Reading an antibody interface with the toxin YoeB

The starting design is an antibody Fv, modelled with its heavy-chain loops spread over strands and loops of the bacterial toxin YoeB and its light chain gathered around one target loop.

Target: MQTKIIQWDFDAWEDYLYWQTQDKKMLKKINQLVKDISRNPFEGIGKPEPLKGNLTGFWSRRIDGEHRLVYAVEDDKVLIFSCKGHYDD

Starting design: VH: EVQLVQSGAEVKKPGESLKISCKGSGYTGRFDAIGWVRQMPGKGLEWMGYIVINYSYPRYSEKFKVQVTISADKSISTAYLQWSSLKASDTAMYYCARAIHDKENNSYIWVWGQGTLVTVSS VL: DIVMTQTPLSLSVTPGQPASISCRSSQSLLHSDGDYLVHWYLQKPGQSPQLLIYEASNRYSGVPDRFSGSGSGTDFTLKISRVEAEDVGVYYCMQLLQLPLTFGQGTKVEIK

Backbone model:
């Protein structure tokens, strides 16, 4: 039903901390997205999209026009790999 | 400019361990990934899995999940394919590959290493 | 897993004649961004696979224009308008839509 574990890569955690000091709106959006992913990993807010290329098997959600939340789902875990910038950059 | 250089050919006996390598250059992005492909003698191509090097995050084809270990050392941009106990049926050519992003066409182009021949025989 | 089925598995072609290779997937290869995520590779004897066509129909840089790709949905075709001696080898289609990535069985092209 819901995932039980949210695992943050340290680089994604640094992105999160960046938003904590630089833009509270971005932080709040990221929190909304992570909560939604825990309930509905592949559908929901932020235009969930499967990625391609070397990121096949990963998913993204839009934080805004510039920034993406990049994640993967394994069993009962959601793994967060990035929440700042765009994966094609 | 992006290149993949694989370790040299190996001749091994059943039961021995082996770790072969694939070194990437020219790309240091956060999502750099290297995949492994097996080609048994006279047979087609089989995708084994990949690893996102920066996160040491492997993903496997179910067929290979318990047969091999995929790992990485991000400090030298290198991925590894490893067996704890080789079988004669592991005799094959092993290719590594990675997708690079062609931003002009917004597409991914796969680059292949030269291959590592592994021969397992008594 | 997405199954990729190539036909024919072997093809013997008189030099200068056309060749056509079919690849059928067990499900649509359409990505949400509108691209079909299938590539065509040629593996010449003793070599690594080399890219010919990416995303169903786009010729890779340096690939002769006698090679073309087409198709949509689940049905894809590689065409060689005039086969040359340097075109011998095994041709593979590969889907890149979802894990595990999968290849067709290969089509061996020979000159006769």
């Amino acid at each position: 039903m819901q995932t039980k574990i949210i695992q943050w890569d340290f680089d994604a955690w640094e992105d999160y901390l960046y938003w904590q000091t630089q833009d509270k709106k971005m932080l709040k959006k990221i929190n909304q997205l992570v909560k939604d992913i825990s309930r509905n990993p592949f559908e929901g807010i932020g235009k969930p999209e499967p990625l391609k290329g070397n990121l096949t098997g990963f998913w993204s959600r839009r934080i805004d026009g510039e920034h993406r939340l990049v994640y993967a789902v394994e069993d009962d875990k959601v793994l967060i790999f990035s929440c700042k910038g765009h994966y094609d950059d | 400019e992006v290149q993949l250089v694989q370790s040299g050919a190996e001749v091994k006996k059943p039961g021995e361990s082996l770790k072969i390598s694939c070194k990437g250059s020219g790309y240091t992005g956060r999502f750099d990934a290297i995949g492994w492909v097996r080609q048994m003698p006279g047979k087609g191509l089989e995708w084994m899995g990949y690893i996102v090097i920066n996160y040491s995050y492997p993903r496997y084809s179910e067929k290979f999940k318990v047969q091999v270990t995929i790992s990485a050392d991000k400090s030298i941009s290198t991925a590894y394919l490893q067996w704890s106990s080789l079988k004669a049926s592991d005799t094959a050519m092993y290719y590594c590959a990675r997708a690079i992003h062609d931003k002009e066409n917004n597409s991914y182009i796969w680059v292949w290493g030269q291959g590592t021949l592994v021969t397992v025989s008594s | 897993d997405i199954v990729m089925t190539q036909t024919p598995l072997s093809l013997s072609v008189t030099p200068g004649q056309p060749a056509s290779i079919s690849c059928r997937s067990s499900q649509s290869l359409l990505h949400s961004d509108g691209d079909y995520l299938v590539h065509w590779y040629l593996q010449k004897p003793g070599q690594s696979p080399q890219l010919l066509i990416y995303e169903a129909s786009n010729r890779y840089s340096g690939v002769p224009d006698r090679f073309s790709g087409s198709g949509s949905g689940t049905d894809f075709t590689l065409k060689i308008s005039r086969v040359e001696a340097e075109d011998v080898g095994v041709y593979y289609c590969m889907q890149l839509l979802q894990l595990p990535l999968t290849f067709g069985q290969g089509t061996k092209v020979e000159i006769k």

All structures and binding outcomes here are computed predictions, not measurements. Binder residues carry H: or L: for the heavy or light chain, target residues have no prefix, and numbering is sequential along each chain.

H:F31 nestles against L55, V70, S82 and Y87, CDR-H2 covers F58 and F81, and L:D33, L:D35 and L:E55 form salt bridges with K52. Each trial is compared with the parent sequence, the best design so far.

Trial 1 is H:A33T/H:N105K/L:L96D. H:A33 rests on N54, H:N105 has no lasting contact, and L:L96 grazes T56. Predicted affinity improves, and this becomes the parent sequence. H:T33 adds a hydrogen bond to the N54 backbone, the L:D96 backbone bonds to T56, and H:K105 stays free. H:Y108 also gains contact with N54, and L:L101 with T56. A closer polar fit to this loop probably helps, though no swap is isolated.

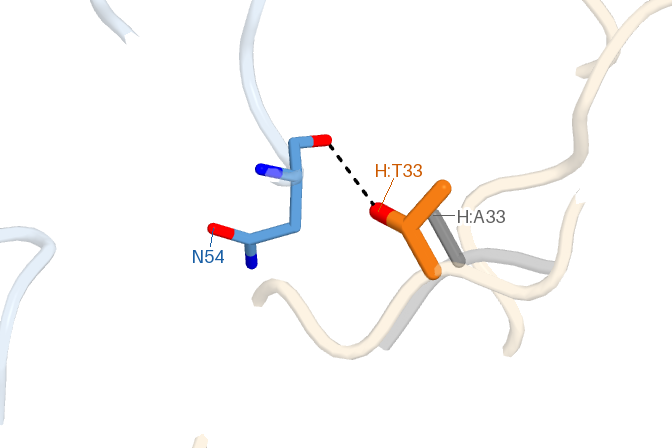
H:A33T beside N54, with the old side chain gray, the new one orange and the target blue. Only one of the repeated predictions is pictured each time, with dashes for its possible hydrogen bonds; the text follows the consensus of the predictions, so the two can differ.

Trial 2, H:H101L, replaces a CDR-H3 histidine lying against D88. With this swap, the binder is expected to track the parent sequence closely, and it is not kept. Leucine also lies against D88, while the H:Y108 contact with N54 and the L:E55 bridge to K52 lapse. Histidine's polar ring seems dispensable here.

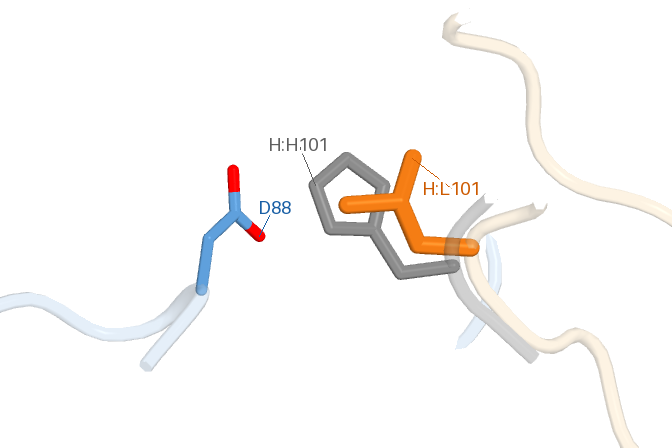
H:H101L beside target D88.

Trial 3 is H:R30T/H:Y108W. In CDR-H1, H:R30 forms a salt bridge with D15 and a hydrogen bond with S82, while H:Y108 covers K52, G53 and N54 and bonds to D88. For predicted binding, the pair is inconsequential and is set aside. Threonine makes no steady contact, and tryptophan covers the same loop without the D88 bond. H:F31 loses V70 and F81, and L:E55 loses K52. The contacts do not explain why these losses cost so little.

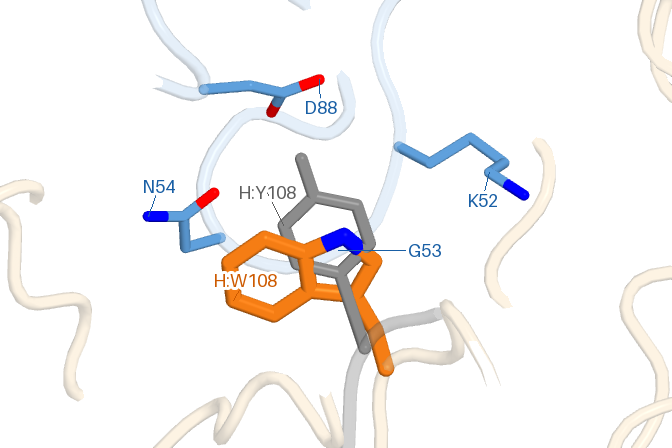
H:Y108W with target K52, G53, N54 and D88.

Trial 4, H:R30K/H:Y50E, changes the same arginine and a CDR-H2 tyrosine that touches F58 and bonds to the T56 backbone. The computed effect on binding is essentially null, so the parent sequence stands. Lysine bonds to S82 and the K84 backbone, while glutamate only brushes T56. H:R59 leaves G57 and E74 to take over the tyrosine's partners, which may cushion the change.

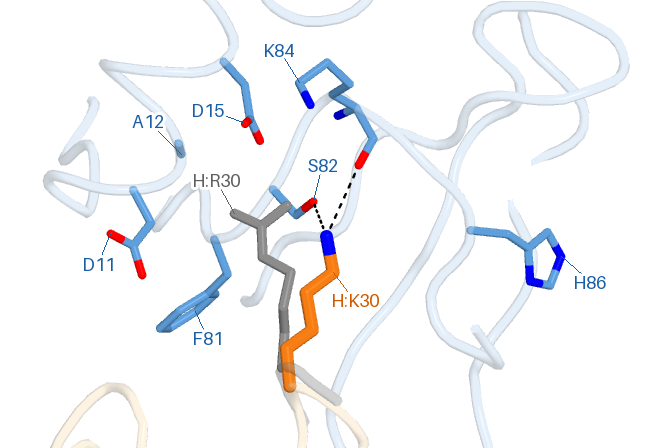
H:R30K amid target residues including D15, S82 and K84.

Trial 5 is H:N54R/H:Y55A, in CDR-H2. H:N54 has no steady partner, whereas H:Y55 touches D9, D11 and F81 and bonds to the F81 backbone. Modelled affinity is improved, and both swaps join the parent sequence. H:R54 forms a salt bridge with D11, and H:A55 retains only a contact with F81. A positive charge plausibly suits this acidic helix, and alanine may make room for it, but their shares cannot be separated.

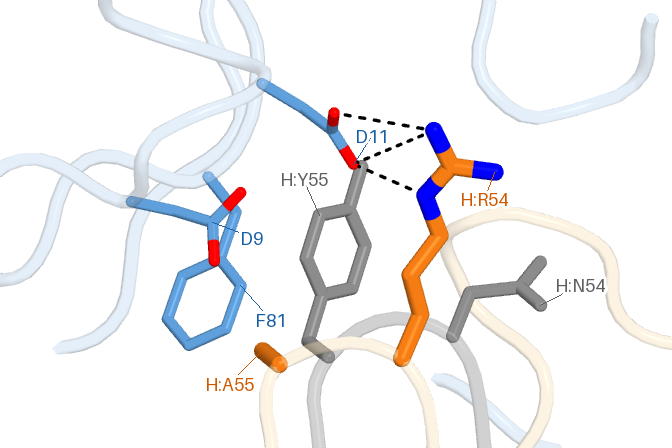
H:N54R/H:Y55A with target D9, D11 and F81.

Trial 6 is H:R30N/H:T33H/L:L99N. H:R30 engages D11, D15, F81 and S82, H:T33 bonds to the N54 backbone, and L:L99 in CDR-L3 lies over T56 and G57. With these swaps, the binder is predicted to fall far short of the parent sequence. H:N30 bonds to the H86 backbone, H:H33 keeps the N54 bond, and L:N99 bonds to the T56 backbone. However, H:Y50 and H:R59 lose their backbone bonds to T56 and G57, and H:F31 loses Y87. Since H:R30 has been replaced without harm, a disturbed fit around T56 is a reasonable suspect.

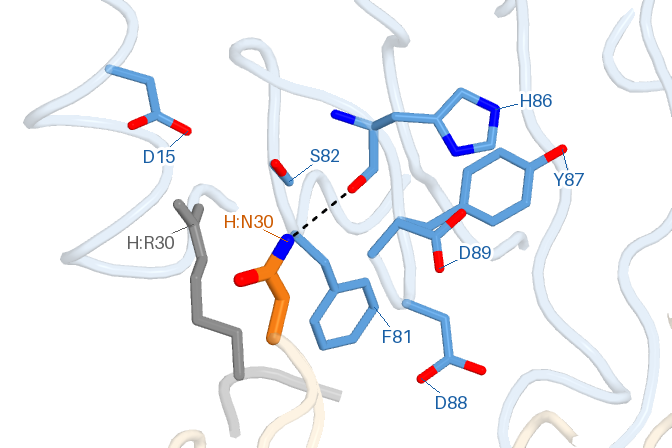
H:R30N amid target residues including D15, S82 and H86.

Trial 7, H:S107T, adds a methyl group to a CDR-H3 residue with no stable target contact. For modelled binding, it makes little difference and is dropped. Threonine finds no partner either, which probably explains the result. The L:E55 bridge to K52 again disappears without evident cost.

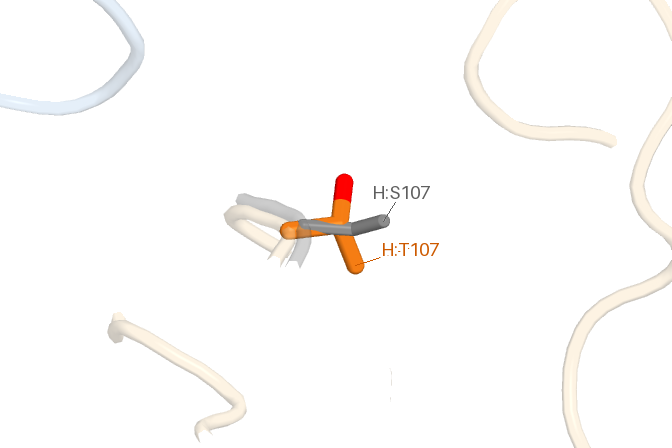
H:S107T, with no target residue near enough to draw.

Trial 8 is H:K103R/L:L99R. H:K103 skims D88, and L:L99 covers T56 and G57. The predicted effect on binding is strongly unfavorable. H:R103 gains a salt bridge with D89 and a bond to the D88 backbone, and L:R99 bonds to the backbones of N54 and T56. Yet H:Y50 and H:R59 lose the same bonds as in trial 6. Neither trial isolates L:L99, but both suggest that a polar replacement competes with the heavy chain for this loop. New hydrogen bonds can come at the price of existing ones.

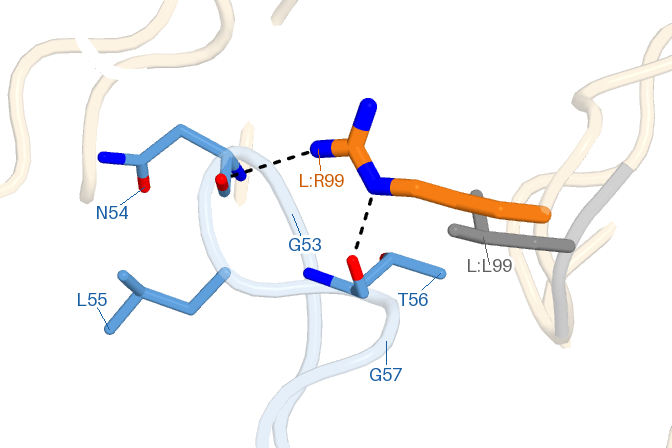
L:L99R along the target loop from G53 to G57.

Trial 9, H:H101T, returns to the histidine against D88. Predicted affinity is essentially unaltered, and the parent sequence stays. The shorter threonine has no steady contact with the target. Together with the leucine result, this suggests that touching D88 from here contributes little.

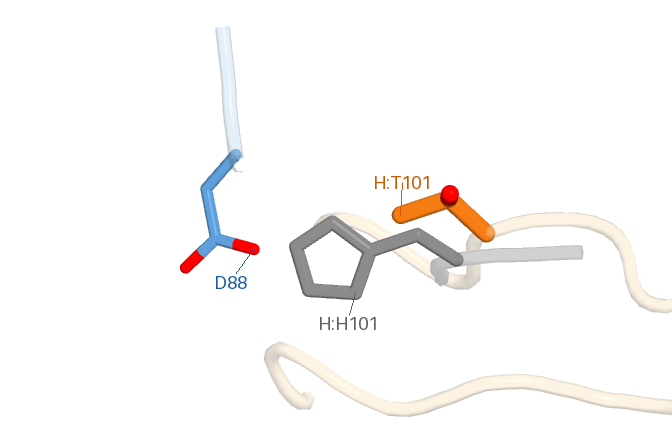
H:H101T with target D88.

Trial 10 is H:T33S/H:Y57M/H:H101N. H:T33 bonds to the N54 backbone, H:Y57 bonds to E74 and leans on L79 and F81, and H:H101 meets D88. Carrying these swaps, the binder is expected to underperform the parent sequence. Serine preserves the N54 bond, asparagine grazes D88, and methionine keeps only F81. Given the tolerance at H:H101, the likeliest cost is the tyrosine, whose ring and hydroxyl serve nonpolar and acidic neighbors at once.

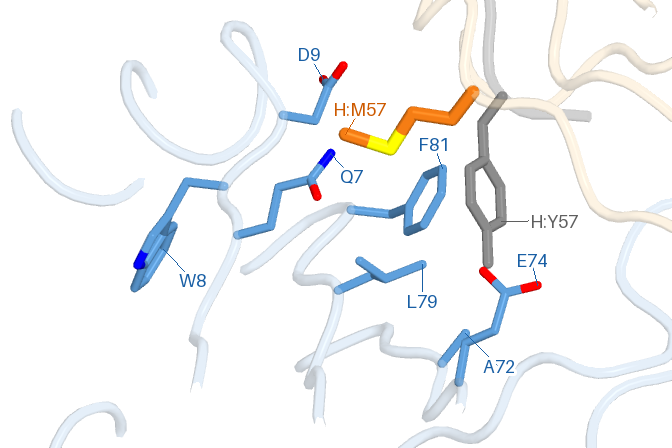
H:Y57M amid target residues including E74, L79 and F81.

Trial 11, H:A55Y/L:D96L, restores two starting residues. H:A55 touches F81, and L:D96 bonds to T56 through its backbone. For predicted binding, the pair is harmful. Tyrosine regains D9, D11 and the F81 backbone bond, and leucine keeps the T56 bond, while H:A99 loses G53. These contacts do not readily explain the decline. At least one of the earlier swaps appears useful in this setting, but we cannot say which.

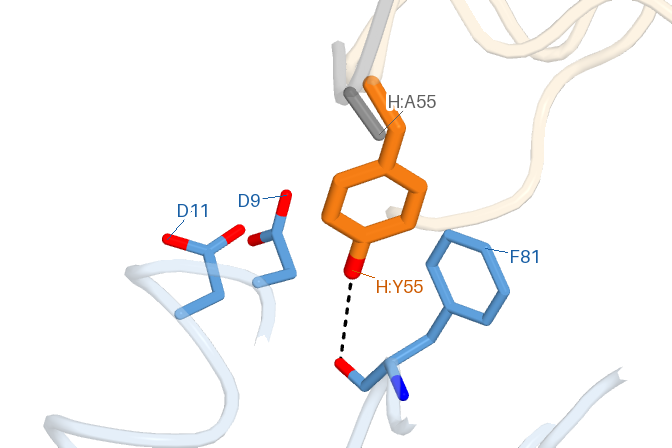
H:A55Y with target D9, D11 and F81.

Trial 12 is H:R59Q/L:S32K. H:R59 in CDR-H2 touches G57 and bonds to its backbone, while L:S32 in CDR-L1 just reaches E49 and P50. The computed effect on binding is unfavorable, and neither swap is kept. Glutamine only skims T56, G57 and F58, and lysine bonds to the P48 backbone. The shorter, neutral glutamine probably cannot hold the loop as arginine does, though this pair alone cannot establish that.

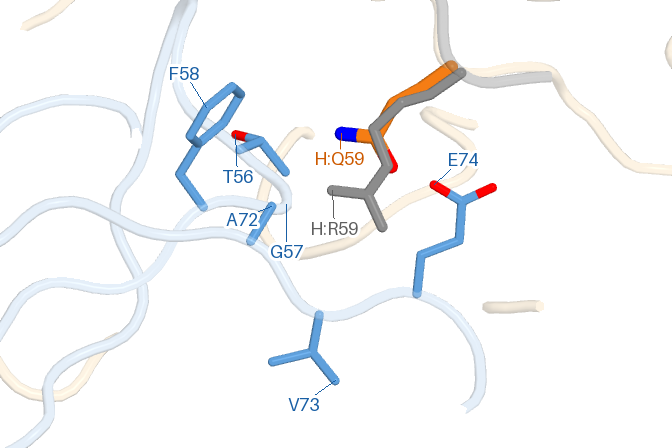
H:R59Q amid target residues including T56, G57, F58 and E74.

Trial 13 is H:R30M/H:F31S/L:L101Q. H:R30 engages D11, D15, F81 and S82, H:F31 fills the patch of L55, V70, S82 and Y87, and L:L101 rests on T56. Modelled affinity is severely compromised. Serine keeps the backbone bond to N54 but vacates the patch, methionine moves into it in place of the arginine's polar contacts, and glutamine hardly reaches T56. A flexible methionine may be a poor substitute for the aromatic ring, although the other losses could also matter.

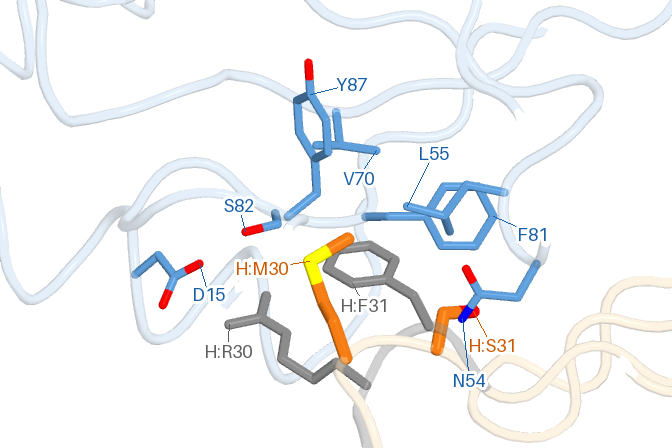
H:R30M/H:F31S amid target residues including L55, V70, S82 and Y87.

Trial 14, H:V52L, lengthens a CDR-H2 side chain that sits against F58. With leucine included, the design is predicted to outbind the parent sequence, and so replaces it. H:L52 reaches both F58 and F81, and H:Y57 regains contact with F58. Here a single swap earns the credit, probably because the extra carbon fills nonpolar space between the target's rings.

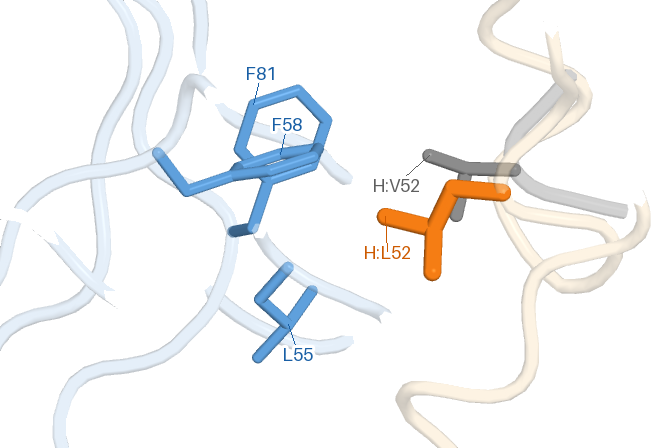
H:V52L with target L55, F58 and F81.

Trial 15 is H:Y57R/H:Y108F/L:L101T. H:Y57 now spans F58, A72, E74, L79 and F81 and bonds to E74, H:Y108 covers K52 and G53 and bonds to D88, and L:L101 touches T56. For computed binding, the combination is very harmful. Arginine keeps only L79 and F81, with no salt bridge to E74, phenylalanine lacks the D88 bond, and threonine lets go of T56. H:Y50 also loses F58, and H:A55 loses F81. Because trial 3 tolerates losing the D88 bond, suspicion falls mainly on H:Y57R and L:L101T.

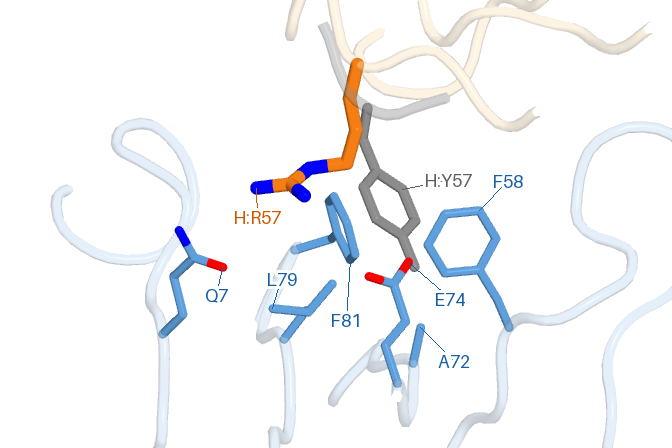
H:Y57R amid target residues including F58, E74, L79 and F81.

Trial 16 is H:L52D/H:R59S/L:H31Q. H:L52 contacts F58 and F81, H:R59 bonds to the G57 backbone and pairs with E74, and L:H31 touches E49 and K52 and bonds to the P50 backbone. The predicted effect on binding is strongly unfavorable. The complex cannot be modelled with confidence, so the new contacts are unknown. Burying aspartate against aromatic rings while removing the arginine is plausibly costly, but that inference rests on chemistry alone.

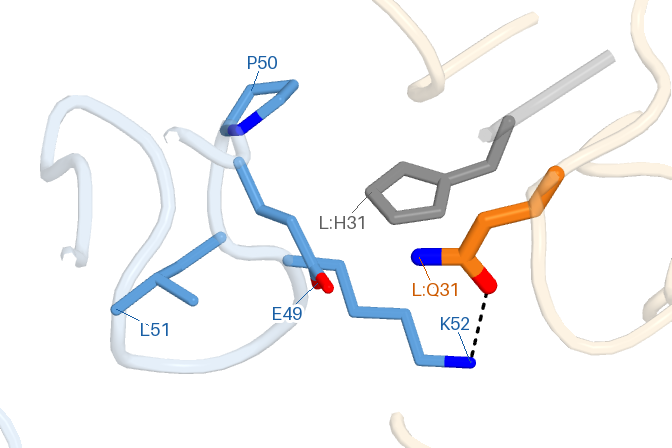
L:H31Q with target E49, P50, L51 and K52.

Trial 17 makes L:S32K alone, replacing the serine that grazes E49 and P50. Predicted affinity is about unchanged, and the swap is not kept. Lysine again bonds to the P48 backbone, apparently to little benefit. This points to H:R59Q as the liability in trial 12, although the parent sequence has since gained H:L52.

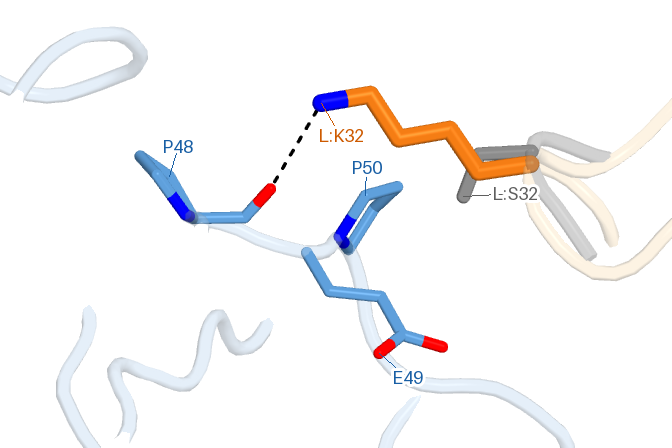
L:S32K with target P48, E49 and P50.

The best design overall comes from trial 14 and carries H:A33T/H:V52L/H:N54R/H:Y55A/H:N105K/L:L96D. Its interface is confidently modelled, and its predicted binding is far better than that of the starting design.

Final design: VH: EVQLVQSGAEVKKPGESLKISCKGSGYTGRFDTIGWVRQMPGKGLEWMGYILIRASYPRYSEKFKVQVTISADKSISTAYLQWSSLKASDTAMYYCARAIHDKEKNSYIWVWGQGTLVTVSS VL: DIVMTQTPLSLSVTPGQPASISCRSSQSLLHSDGDYLVHWYLQKPGQSPQLLIYEASNRYSGVPDRFSGSGSGTDFTLKISRVEAEDVGVYYCMQDLQLPLTFGQGTKVEIK

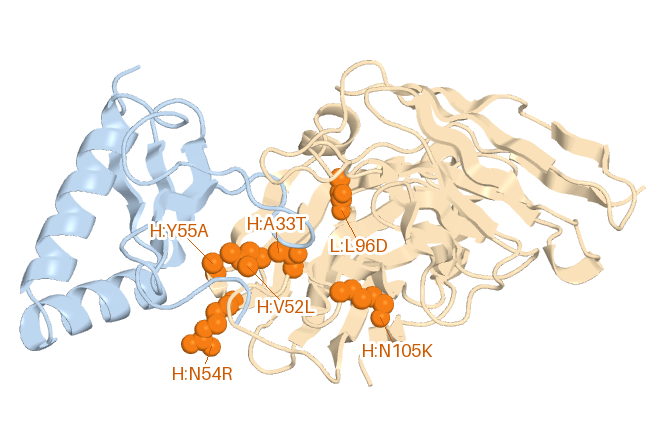
The final complex, with the target pale blue, the binder pale orange and the side chains that differ from the start as orange spheres.

Against YoeB, the predictions favor close nonpolar cover: leucine at H:52 across F58 and F81, tyrosine at H:57 reaching L79, F81 and E74, and phenylalanine at H:31 against L55, V70 and Y87. Around these, they favor arginine at H:54 facing D11 with a small alanine at H:55, arginine at H:59 for G57 and E74, and threonine at H:33 for the N54 backbone. Near T56, they favor leucines at L:99 and L:101 alongside aspartate at L:96. L:D33 and L:D35 keep their salt bridges with K52, though neither is tested.

Positions H:101, H:107 and L:32 tolerate the single swaps tried without predicted gain. The predictions disfavor designs that put polar or charged residues in place of the interface leucines, remove the rings at H:31 or H:57, or shorten H:R59. Apart from leucine over valine at H:52, these preferences rest on combined swaps, so each remains an inference.